Target, a sulfate transporter from Mycobacterium (possibly one domain of it): MSSMSTSPTEIGDSHPPPAWENHSARFTAESNSSGVVIIAHGELDASNASQLADYVEHCIAASTAAVVDLSGLEFFGTAGFSALHLINVRCAGAKQRWAVVPSKAVSRLLRICDPDNTLPLVESVAAFRNTDGDDPNPNRLFQLVP

Starting antibody Fv, with heavy (HC) and light (LC) chains each numbered sequentially: VH: DVQLQESGPSLVKPSQTLSLTCSVTGDSDTDDLDSWIRKFPGNRLEYMGYVDSKGSVYYNPSLKSRISITRDTSKNQYYLDLNSVTTEDTATYYCANDDFDYWGQGTLVTVSA VL: DIVLTQSPATLSVTPGNSVSLSCRASQSVDIAVHWYQQKSHESPRLLIKASKTAESGIPSRFSGSGSGTDFTLSINSVETEDFGMYFCQQFETKLWTFGGGTKLEIK

A model of the two together, with the target as the first chain:
């Protein structure tokens, strides 16, 4: 329904939206040949979690690999988990590769809210790129059959 | 298993600094935060703040001008300092880990002239 | 600050009967509520995480439910060791807050 367009002269390309910022959080995006990196800093709670989900959605093109770098978050509420779950469901349905880089605040909340480790986590953006085409979910540690 | 134990004086005079130590022993899977909580007479619990593994802190805004939480990783100890105490700071003080599944036994601190 | 209101303040029950304890938040905290038990002269014990997930080692007679602003701790067939204080705690905001507690006592 609503769309973001700042340059009508580019057809077939997806541009990262401008940085989003309010009093408690800042979202930015960087694109390159490996995909898009969405970076969040500050605090993620009910006041801004839907904006993160919207921001990520605008950054993701079909078949574009994405990493959501939350390593700069100092607070992460369950509204933030709900936003990540929505992204995960969408990416799974579209068979779109993605992962999350957690901060310690994010990891702490996910131990409570995602005990079955359904979200794809990686240690860093670099680790995501090194596992391109691989499942970045740590749960794959349980099964390597020699 | 993790064990936490609070130690420090049981009596502090008004206007002084309340200083407590949390000693942590045992194996920890999620050793990120050390939190301080106090329980007032009448069973009201108050979250005071934490220090994380990087030394970063968060303090309850109601205490921010008076509280300091620090750590000594070589001793696996965490410290609470509460400045300028009054009789209203009389409470049982607890430390707890980041998942709140391990709490110390608690230490009662009475603030009295 | 998010205020958690627990009711009733005191609940008298005969062992073997079942009870429900209420915790209501002044604004939505999604599922971000923990439940604790505290017996006399003991530290708080985590019972239920994130509204409904029992902590390891907690008897199956304890269960939790709720989301948003209304949360319930249920104890099926109360045993004598269950008497004591019960607290809820929210962790959806940076400042974690606790309810005023419910005292469970023998009838």
């Amino acid at each position: 329904m609503s769309s973001m367009s700042t340059s009508p002269t580019e057809i077939g390309d997806s541009h990262p939206p401008p940085a989003w910022e309010n009093h408690s959080a800042r979202f930015t995006a960087e694109s390159n040949s490996s995909g898009v990196v969405i970076i969040a800093h500050g605090e993620l709670d009910a006041s801004n979690a839907s904006q993160l989900a919207d921001y990520v959605e605008h950054c993701i093109a079909a078949s574009t690999a994405a990493v959501v770098d939350l390593s700069g978050l100092e607070f992460f509420g369950t509204a933030g988990f709900s936003a990540l779950h929505l992204i995960n469901v969408r990416c799974a349905g579209a068979k779109q590769r993605w992962a999350v880089v957690p901060s310690k605040a994010v990891s702490r909340l996910l131990r409570i809210c995602d005990p079955d480790n359904t979200l794809p986590l990686v240690e860093s953006v670099a680790a995501f790129r090194n596992t391109d085409g691989d499942d970045p979910n740590p749960n794959r540690l349980f099964q390597l059959v020699p | 298993d993790v064990q936490l134990q609070e130690s420090g004086p049981s009596l502090v005079k008004p206007s002084q600094t309340l200083s407590l130590t949390c000693s942590v022993t045992g194996d920890s899977d999620t050793d990120d935060l050390d939190s301080w909580i106090r329980k007032f007479p009448g069973n009201r619990l108050e979250y005071m703040g934490y220090v994380d593994s990087k030394g970063s802190v968060y303090y309850n805004p109601s205490l921010k001008s008076r509280i300091s939480i620090t750590r000594d990783t070589s001793k696996n100890q965490y410290y609470l300092d509460l400045n300028s105490v009054t009789t209203e700071d009389t409470a049982t003080y607890y430390c707890a880990n980041d998942d709140f599944d391990y709490w110390g036994q608690g230490t009662l601190v009475t603030v009295s002239a | 600050d998010i205020v958690l209101t627990q009711s009733p303040a005191t609940l008298s029950v005969t062992p073997g009967n079942s009870v429900s304890l209420s915790c209501r938040a002044s604004q939505s905290v999604d599922i971000a509520v923990h439940w604790y038990q505290q017996k006399s002269h003991e530290s708080p014990r985590l019972l239920i995480k994130a509204s409904k997930t029992a902590e390891s080692g907690i008897p199956s007679r304890f269960s939790g439910s709720g989301s948003g602003t209304d949360f319930t701790l249920s104890i099926n067939s109360v045993e004598t060791e269950d008497f004591g204080m019960y607290f809820c705690q929210q962790f959806e905001t940076k400042l974690w807050t606790f309810g005023g507690g419910t005292k469970l006592e023998i009838k």

All structures and binding outcomes here are computed predictions, not measurements.

## Round 1

The swaps are HC S53K, LC V29T and LC D30Y. HC S53 grazes target K104 and LC V29 grazes target T78, while LC D30 packs against T78 and hydrogen-bonds to it.

Computed binding goes down. Neither HC K53 nor LC T29 holds a contact. LC Y30 lies against target T78 and A79 without the hydrogen bond, a loss that may outweigh contacts gained elsewhere.

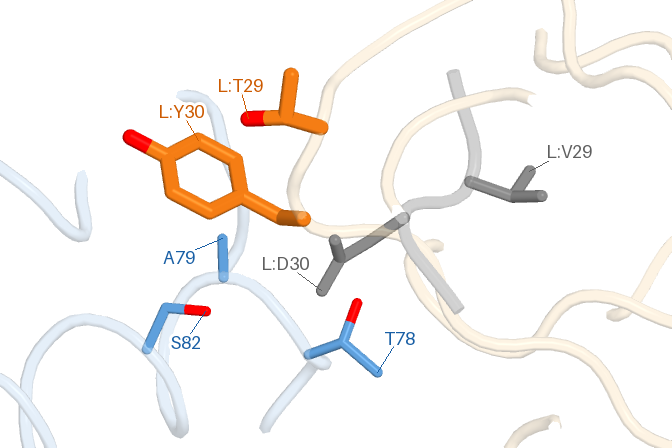
LC D30Y and V29T near target T78, A79 and S82, with old side chains gray, new ones orange and target residues blue. These views use one predicted model apiece and draw its polar contacts as dashes; the description keeps to bonds found in a majority of the models.

## Round 2

HC D32T, HC D98E and LC F91I go into the starting design. HC D32 and D98 form salt bridges with target R108 and R111, respectively, and LC F91 rests on target L109 and I112.

The variant is predicted to bind far worse. HC E98 keeps its bridge, but HC T32 loses contact and LC I91 only brushes the target. Losing both a charge pair and the aromatic packing probably explains the drop.

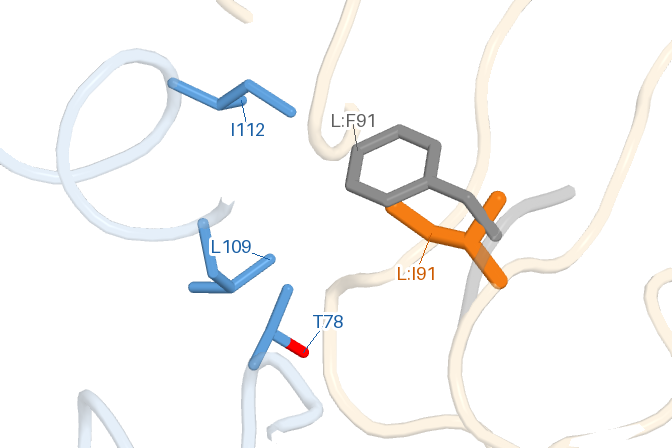
LC F91I with target T78, L109 and I112.

## Round 3

This round combines HC S53G, LC F91L and LC K94R. HC S53 skims target K104, LC F91 covers target L109 and I112, and LC K94 lies on target F75 and pairs with E43.

The set is computed to be strongly unfavorable. LC R94 adds a salt bridge to target E74, but HC G53 has no stable contact and LC L91 leaves L109 and I112. Leucine may be too small to replace the ring.

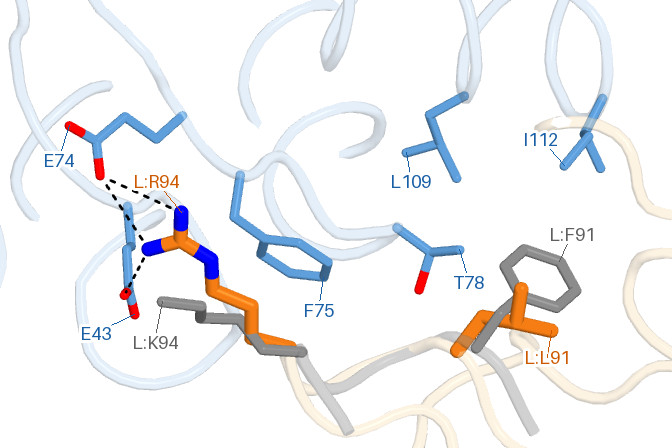
LC K94R and F91L with target E43, E74, F75, L109 and I112.

## Round 4

HC T30W joins LC F91Q and E92N. HC T30 touches target R111, and LC F91 meets target L109 and I112. LC E92 hydrogen-bonds to target T78 and to the backbone of T78 and A79.

By the model, this variant is much less likely to bind, and it has no reliable placement. Polar glutamine facing a hydrophobic patch is one possible cause.

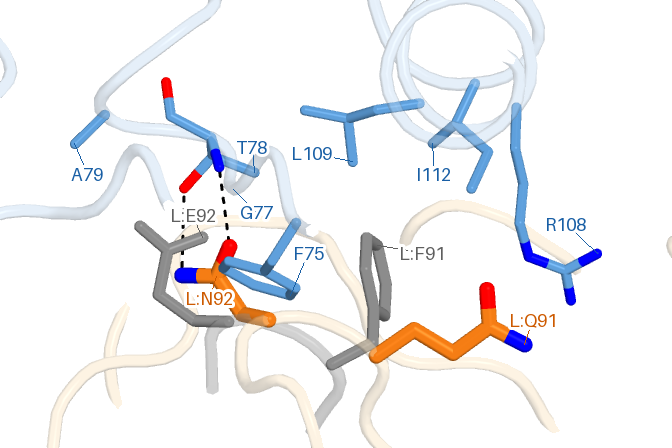
LC E92N and F91Q with target T78, A79, L109 and I112.

## Round 5

Next come HC S53T, HC D98R and LC E92R. HC S53 grazes target K104, HC D98 pairs with target R111, and LC E92 holds the target backbone at T78 and A79.

Computed binding falls sharply, leaving the pose uncertain. Both arginines plausibly bring the wrong charge, one beside target R108 and R111, the other near backbone NH groups at the start of a helix.

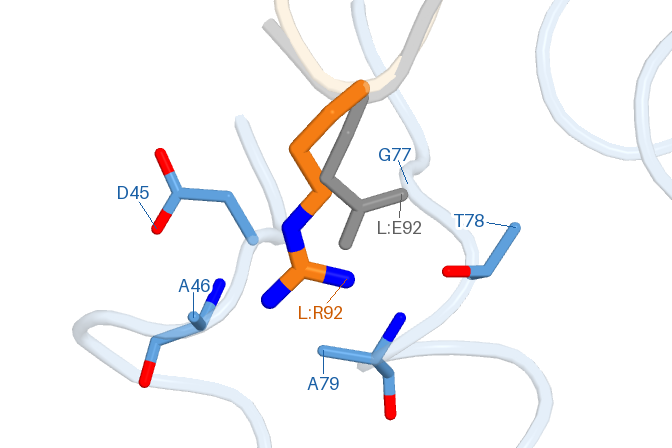
LC E92R, overlaid on the running best's pose, with target D45, A46, T78 and A79.

## Round 6

LC D30S and K94L replace a hydrogen-bond partner of target T78 and the salt-bridge partner of target E43.

The pair is predicted to be strongly deleterious. LC S30 still bonds to T78 and LC L94 still touches target F75, but the bridge to E43 is gone. That makes the missing positive charge the likelier cause, though LC 30 also loses its charge.

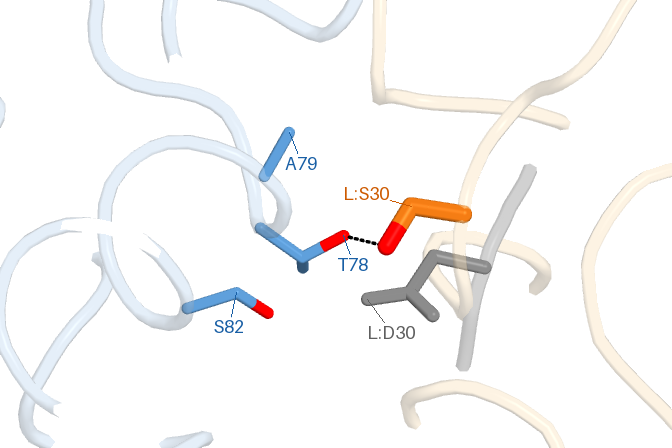
LC D30S with target T78, A79 and S82.

## Round 7

The swaps are HC D99Y, LC E92N and LC K94Y. HC D99 pairs with target R111, LC E92 bonds to target T78 and A79, and LC K94 pairs with target E43.

Binding is predicted to be far worse, and no dependable pose emerges. Neutral tyrosines cannot replace either salt bridge, which may account for the loss.

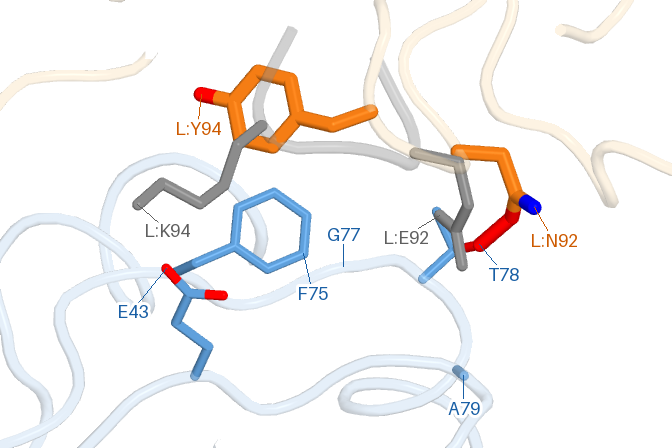
LC E92N and K94Y with target E43, F75, T78 and A79.

## Round 8

LC V29I, A32G and A50L alter residues in faint contact: V29 and A32 with target T78, and A50 with target I112.

Together they are computed to be highly unfavorable. The model cannot place the variant with confidence, and the slight original contacts do not explain so large an effect.

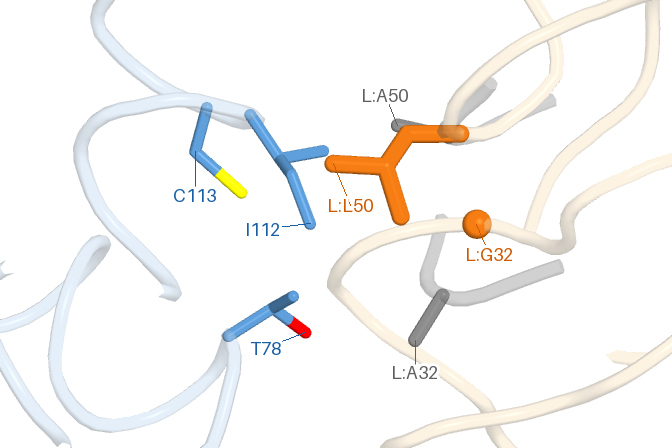
LC A50L and A32G, overlaid on the running best's pose, with target T78, I112 and C113.

## Round 9

HC S53F and LC A32L enlarge two residues that brush target K104 and T78, respectively.

Computed binding drops steeply, with no trustworthy pose to inspect. One or both sites may lack room for a bulky side chain.

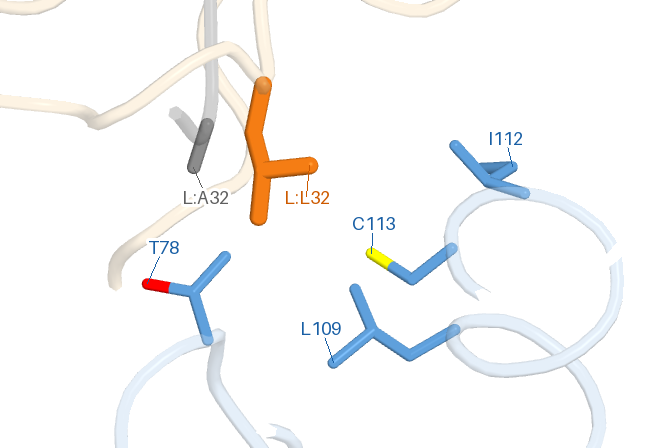
LC A32L with target T78, L109, I112 and C113.

## Round 10

LC V29K, A32S and F91R go in together. LC V29 and A32 skim target T78, while LC F91 sits against target L109 and I112.

The model finds this variant far less likely to bind and leaves its position unresolved. A charge in place of the ring probably suits the hydrophobic patch poorly.

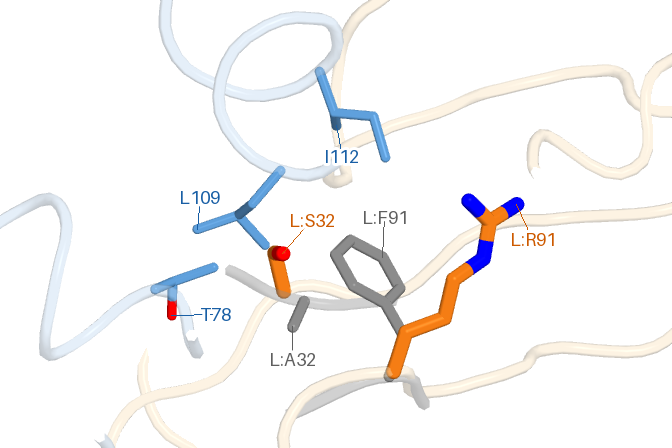
LC F91R and A32S, overlaid on the running best's pose, with target T78, L109 and I112.

## Round 11

LC E92N and K94R enter the starting design, still the running best. LC E92 contacts target G77, T78 and A79, and LC K94 contacts target E43 and F75.

The variant is predicted to bind better, and both swaps carry forward. LC N92 keeps hydrogen bonds to T78 but not A79, and HC L33 eases off target R108. LC R94 bridges both target E43 and E74, so its broad guanidinium group is the likelier source of the gain, though neither swap is tested alone.

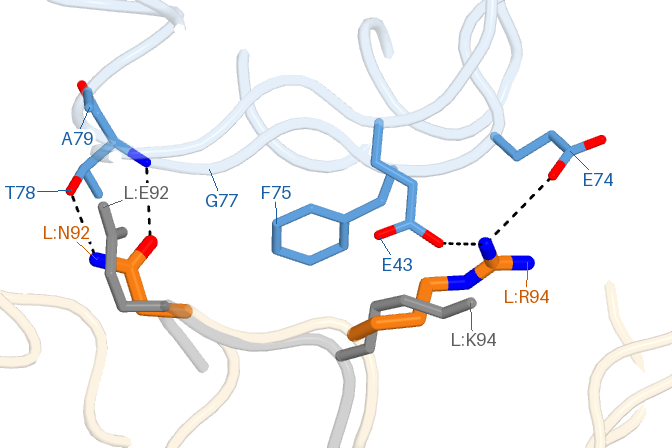
LC E92N and K94R with target E43, E74, F75 and T78.

## Round 12

On the new running best, HC Y50W and LC T93I change residues that graze target E74 and F75, respectively.

The swaps are predicted to be severely deleterious, and the pose is unreliable. Added bulk might disturb the neighboring LC R94 site, but no contacts confirm this.

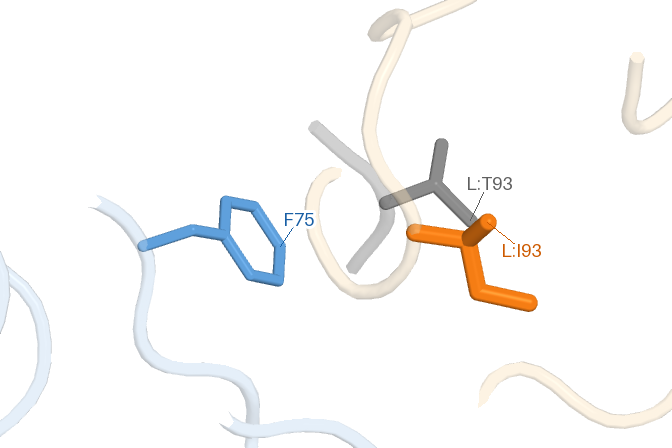
LC T93I with target F75.

## Round 13

LC D30A, A32G and N92E all border target T78. LC D30 and N92 hydrogen-bond to it and pack against it, while LC A32 just reaches it.

Computed binding goes down a long way. LC E92 keeps a hydrogen bond to T78, but LC A30 loses its own and LC G32 drops out of contact. A looser hold on T78 seems to outweigh gains elsewhere.

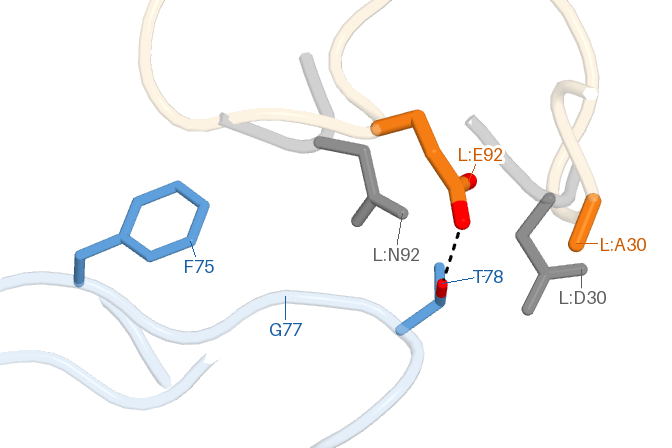
LC N92E and D30A with target F75, G77 and T78.

## Round 14

HC D31V accompanies HC D99R. HC D31 makes a backbone hydrogen bond to target K104, and HC D99 pairs with target R111.

This combination is computed to be unfavorable. HC V31 holds no contact, and HC R99 puts a positive charge close to R111, probably turning attraction into repulsion.

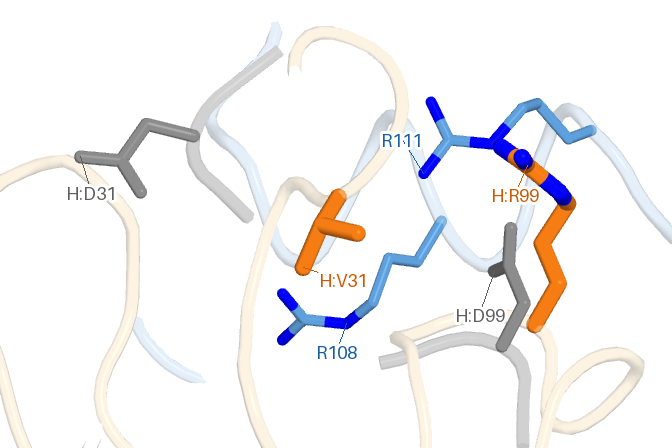
HC D99R and D31V with target R108 and R111.

## Round 15

The swaps are HC L33Q and LC D30T. HC L33 lightly touches target R108, and LC D30 hydrogen-bonds to target T78.

The variant is much less likely to bind, by the model, and settles into no clear pose. Every replacement of LC D30 so far accompanies a loss, suggesting a preference for aspartate, although HC Q33 may contribute.

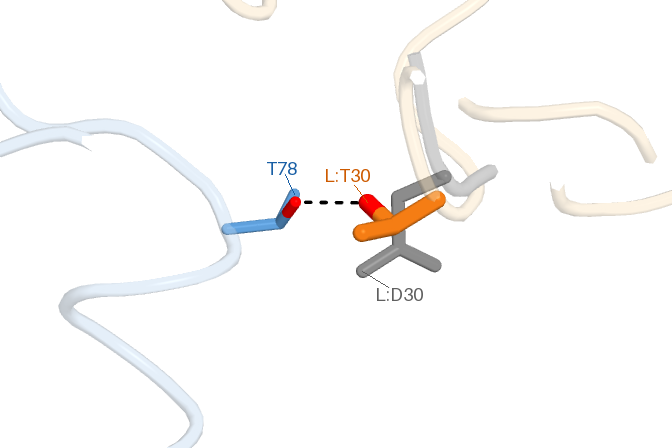
LC D30T with target T78.

## Round 16

LC F91R and N92L replace the ring on target L109 and I112 and an amide bonded to target T78.

The result is predicted to bind far worse. Its placement is uncertain, but the chemistry looks mismatched twice: a charge faces hydrophobic residues, and leucine's side chain cannot hydrogen-bond.

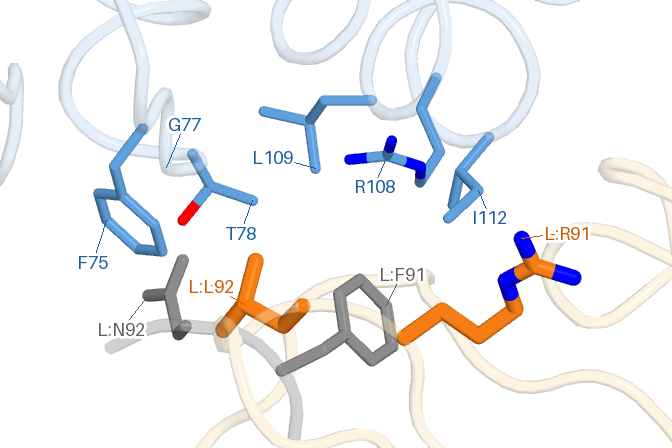
LC N92L and F91R with target T78, R108, L109 and I112.

## Round 17

HC K54D comes with LC N92E and W96L. HC K54 has no lasting target contact, LC N92 bonds to target T78, and LC W96 leans on target R108.

Computed binding goes up, and all three swaps are kept. LC L96 loses contact, but LC E92 hydrogen-bonds to the target backbone at A46, T78 and A79. HC D54 grazes target K104, and HC D52 gains a salt bridge to R108. A more acidic HC loop and wider backbone bonding may both help, though their shares cannot be separated.

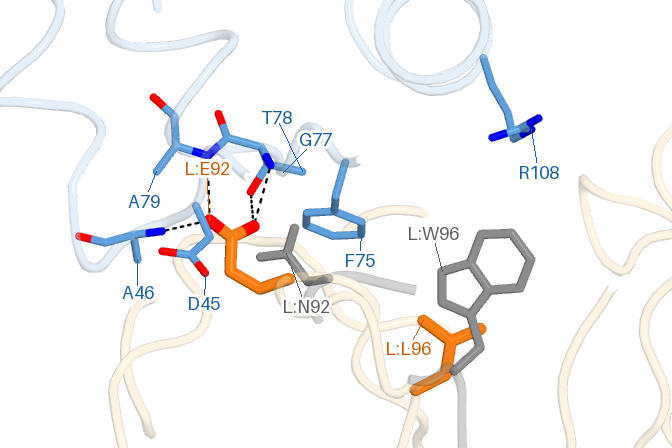
LC N92E and W96L with target A46, T78, A79 and R108.

## What the predictions favor

The overall best is the round 17 design: VH: DVQLQESGPSLVKPSQTLSLTCSVTGDSDTDDLDSWIRKFPGNRLEYMGYVDSDGSVYYNPSLKSRISITRDTSKNQYYLDLNSVTTEDTATYYCANDDFDYWGQGTLVTVSA VL: DIVLTQSPATLSVTPGNSVSLSCRASQSVDIAVHWYQQKSHESPRLLIKASKTAESGIPSRFSGSGSGTDFTLSINSVETEDFGMYFCQQFETRLLTFGGGTKLEIK

It differs from the start by HC K54D, LC K94R and LC W96L, with LC 92 back to glutamate. It is predicted to bind far better than the start, with a confidently modelled interface.

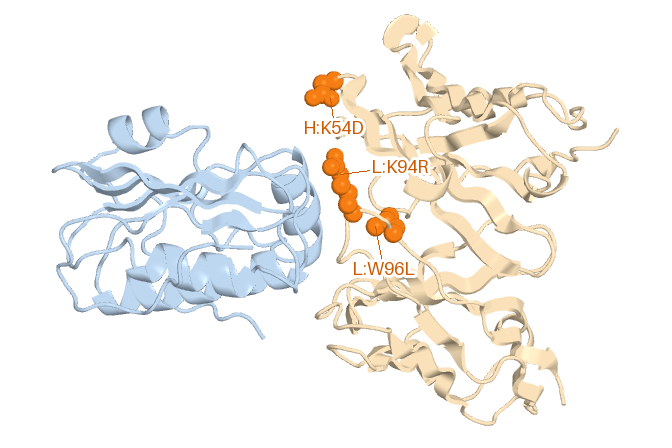
The final complex, with the target pale blue, the binder pale orange and side chains that differ from the start as orange spheres.

The predictions favor acidic HC residues opposite the target's basic helix: D52 pairs with target K104 and R108, D98 with R108 and R111, and D99 with R111. Opposite target E43 and E74 they favor a positive charge at LC 94, apparently best supplied by arginine.

Around target T78, the preferred residues are hydrogen-bond acceptors, aspartate at LC 30 and glutamate or asparagine at LC 92, alongside a small alanine at LC 32. LC 91 favors phenylalanine against the hydrophobic surface around target L109.

The model argues against arginine at HC 98 or 99, a neutral residue at LC 94, arginine or leucine at LC 92, and replacing LC D30, A32 or F91. Because every round combines swaps, these single-position preferences remain inferences.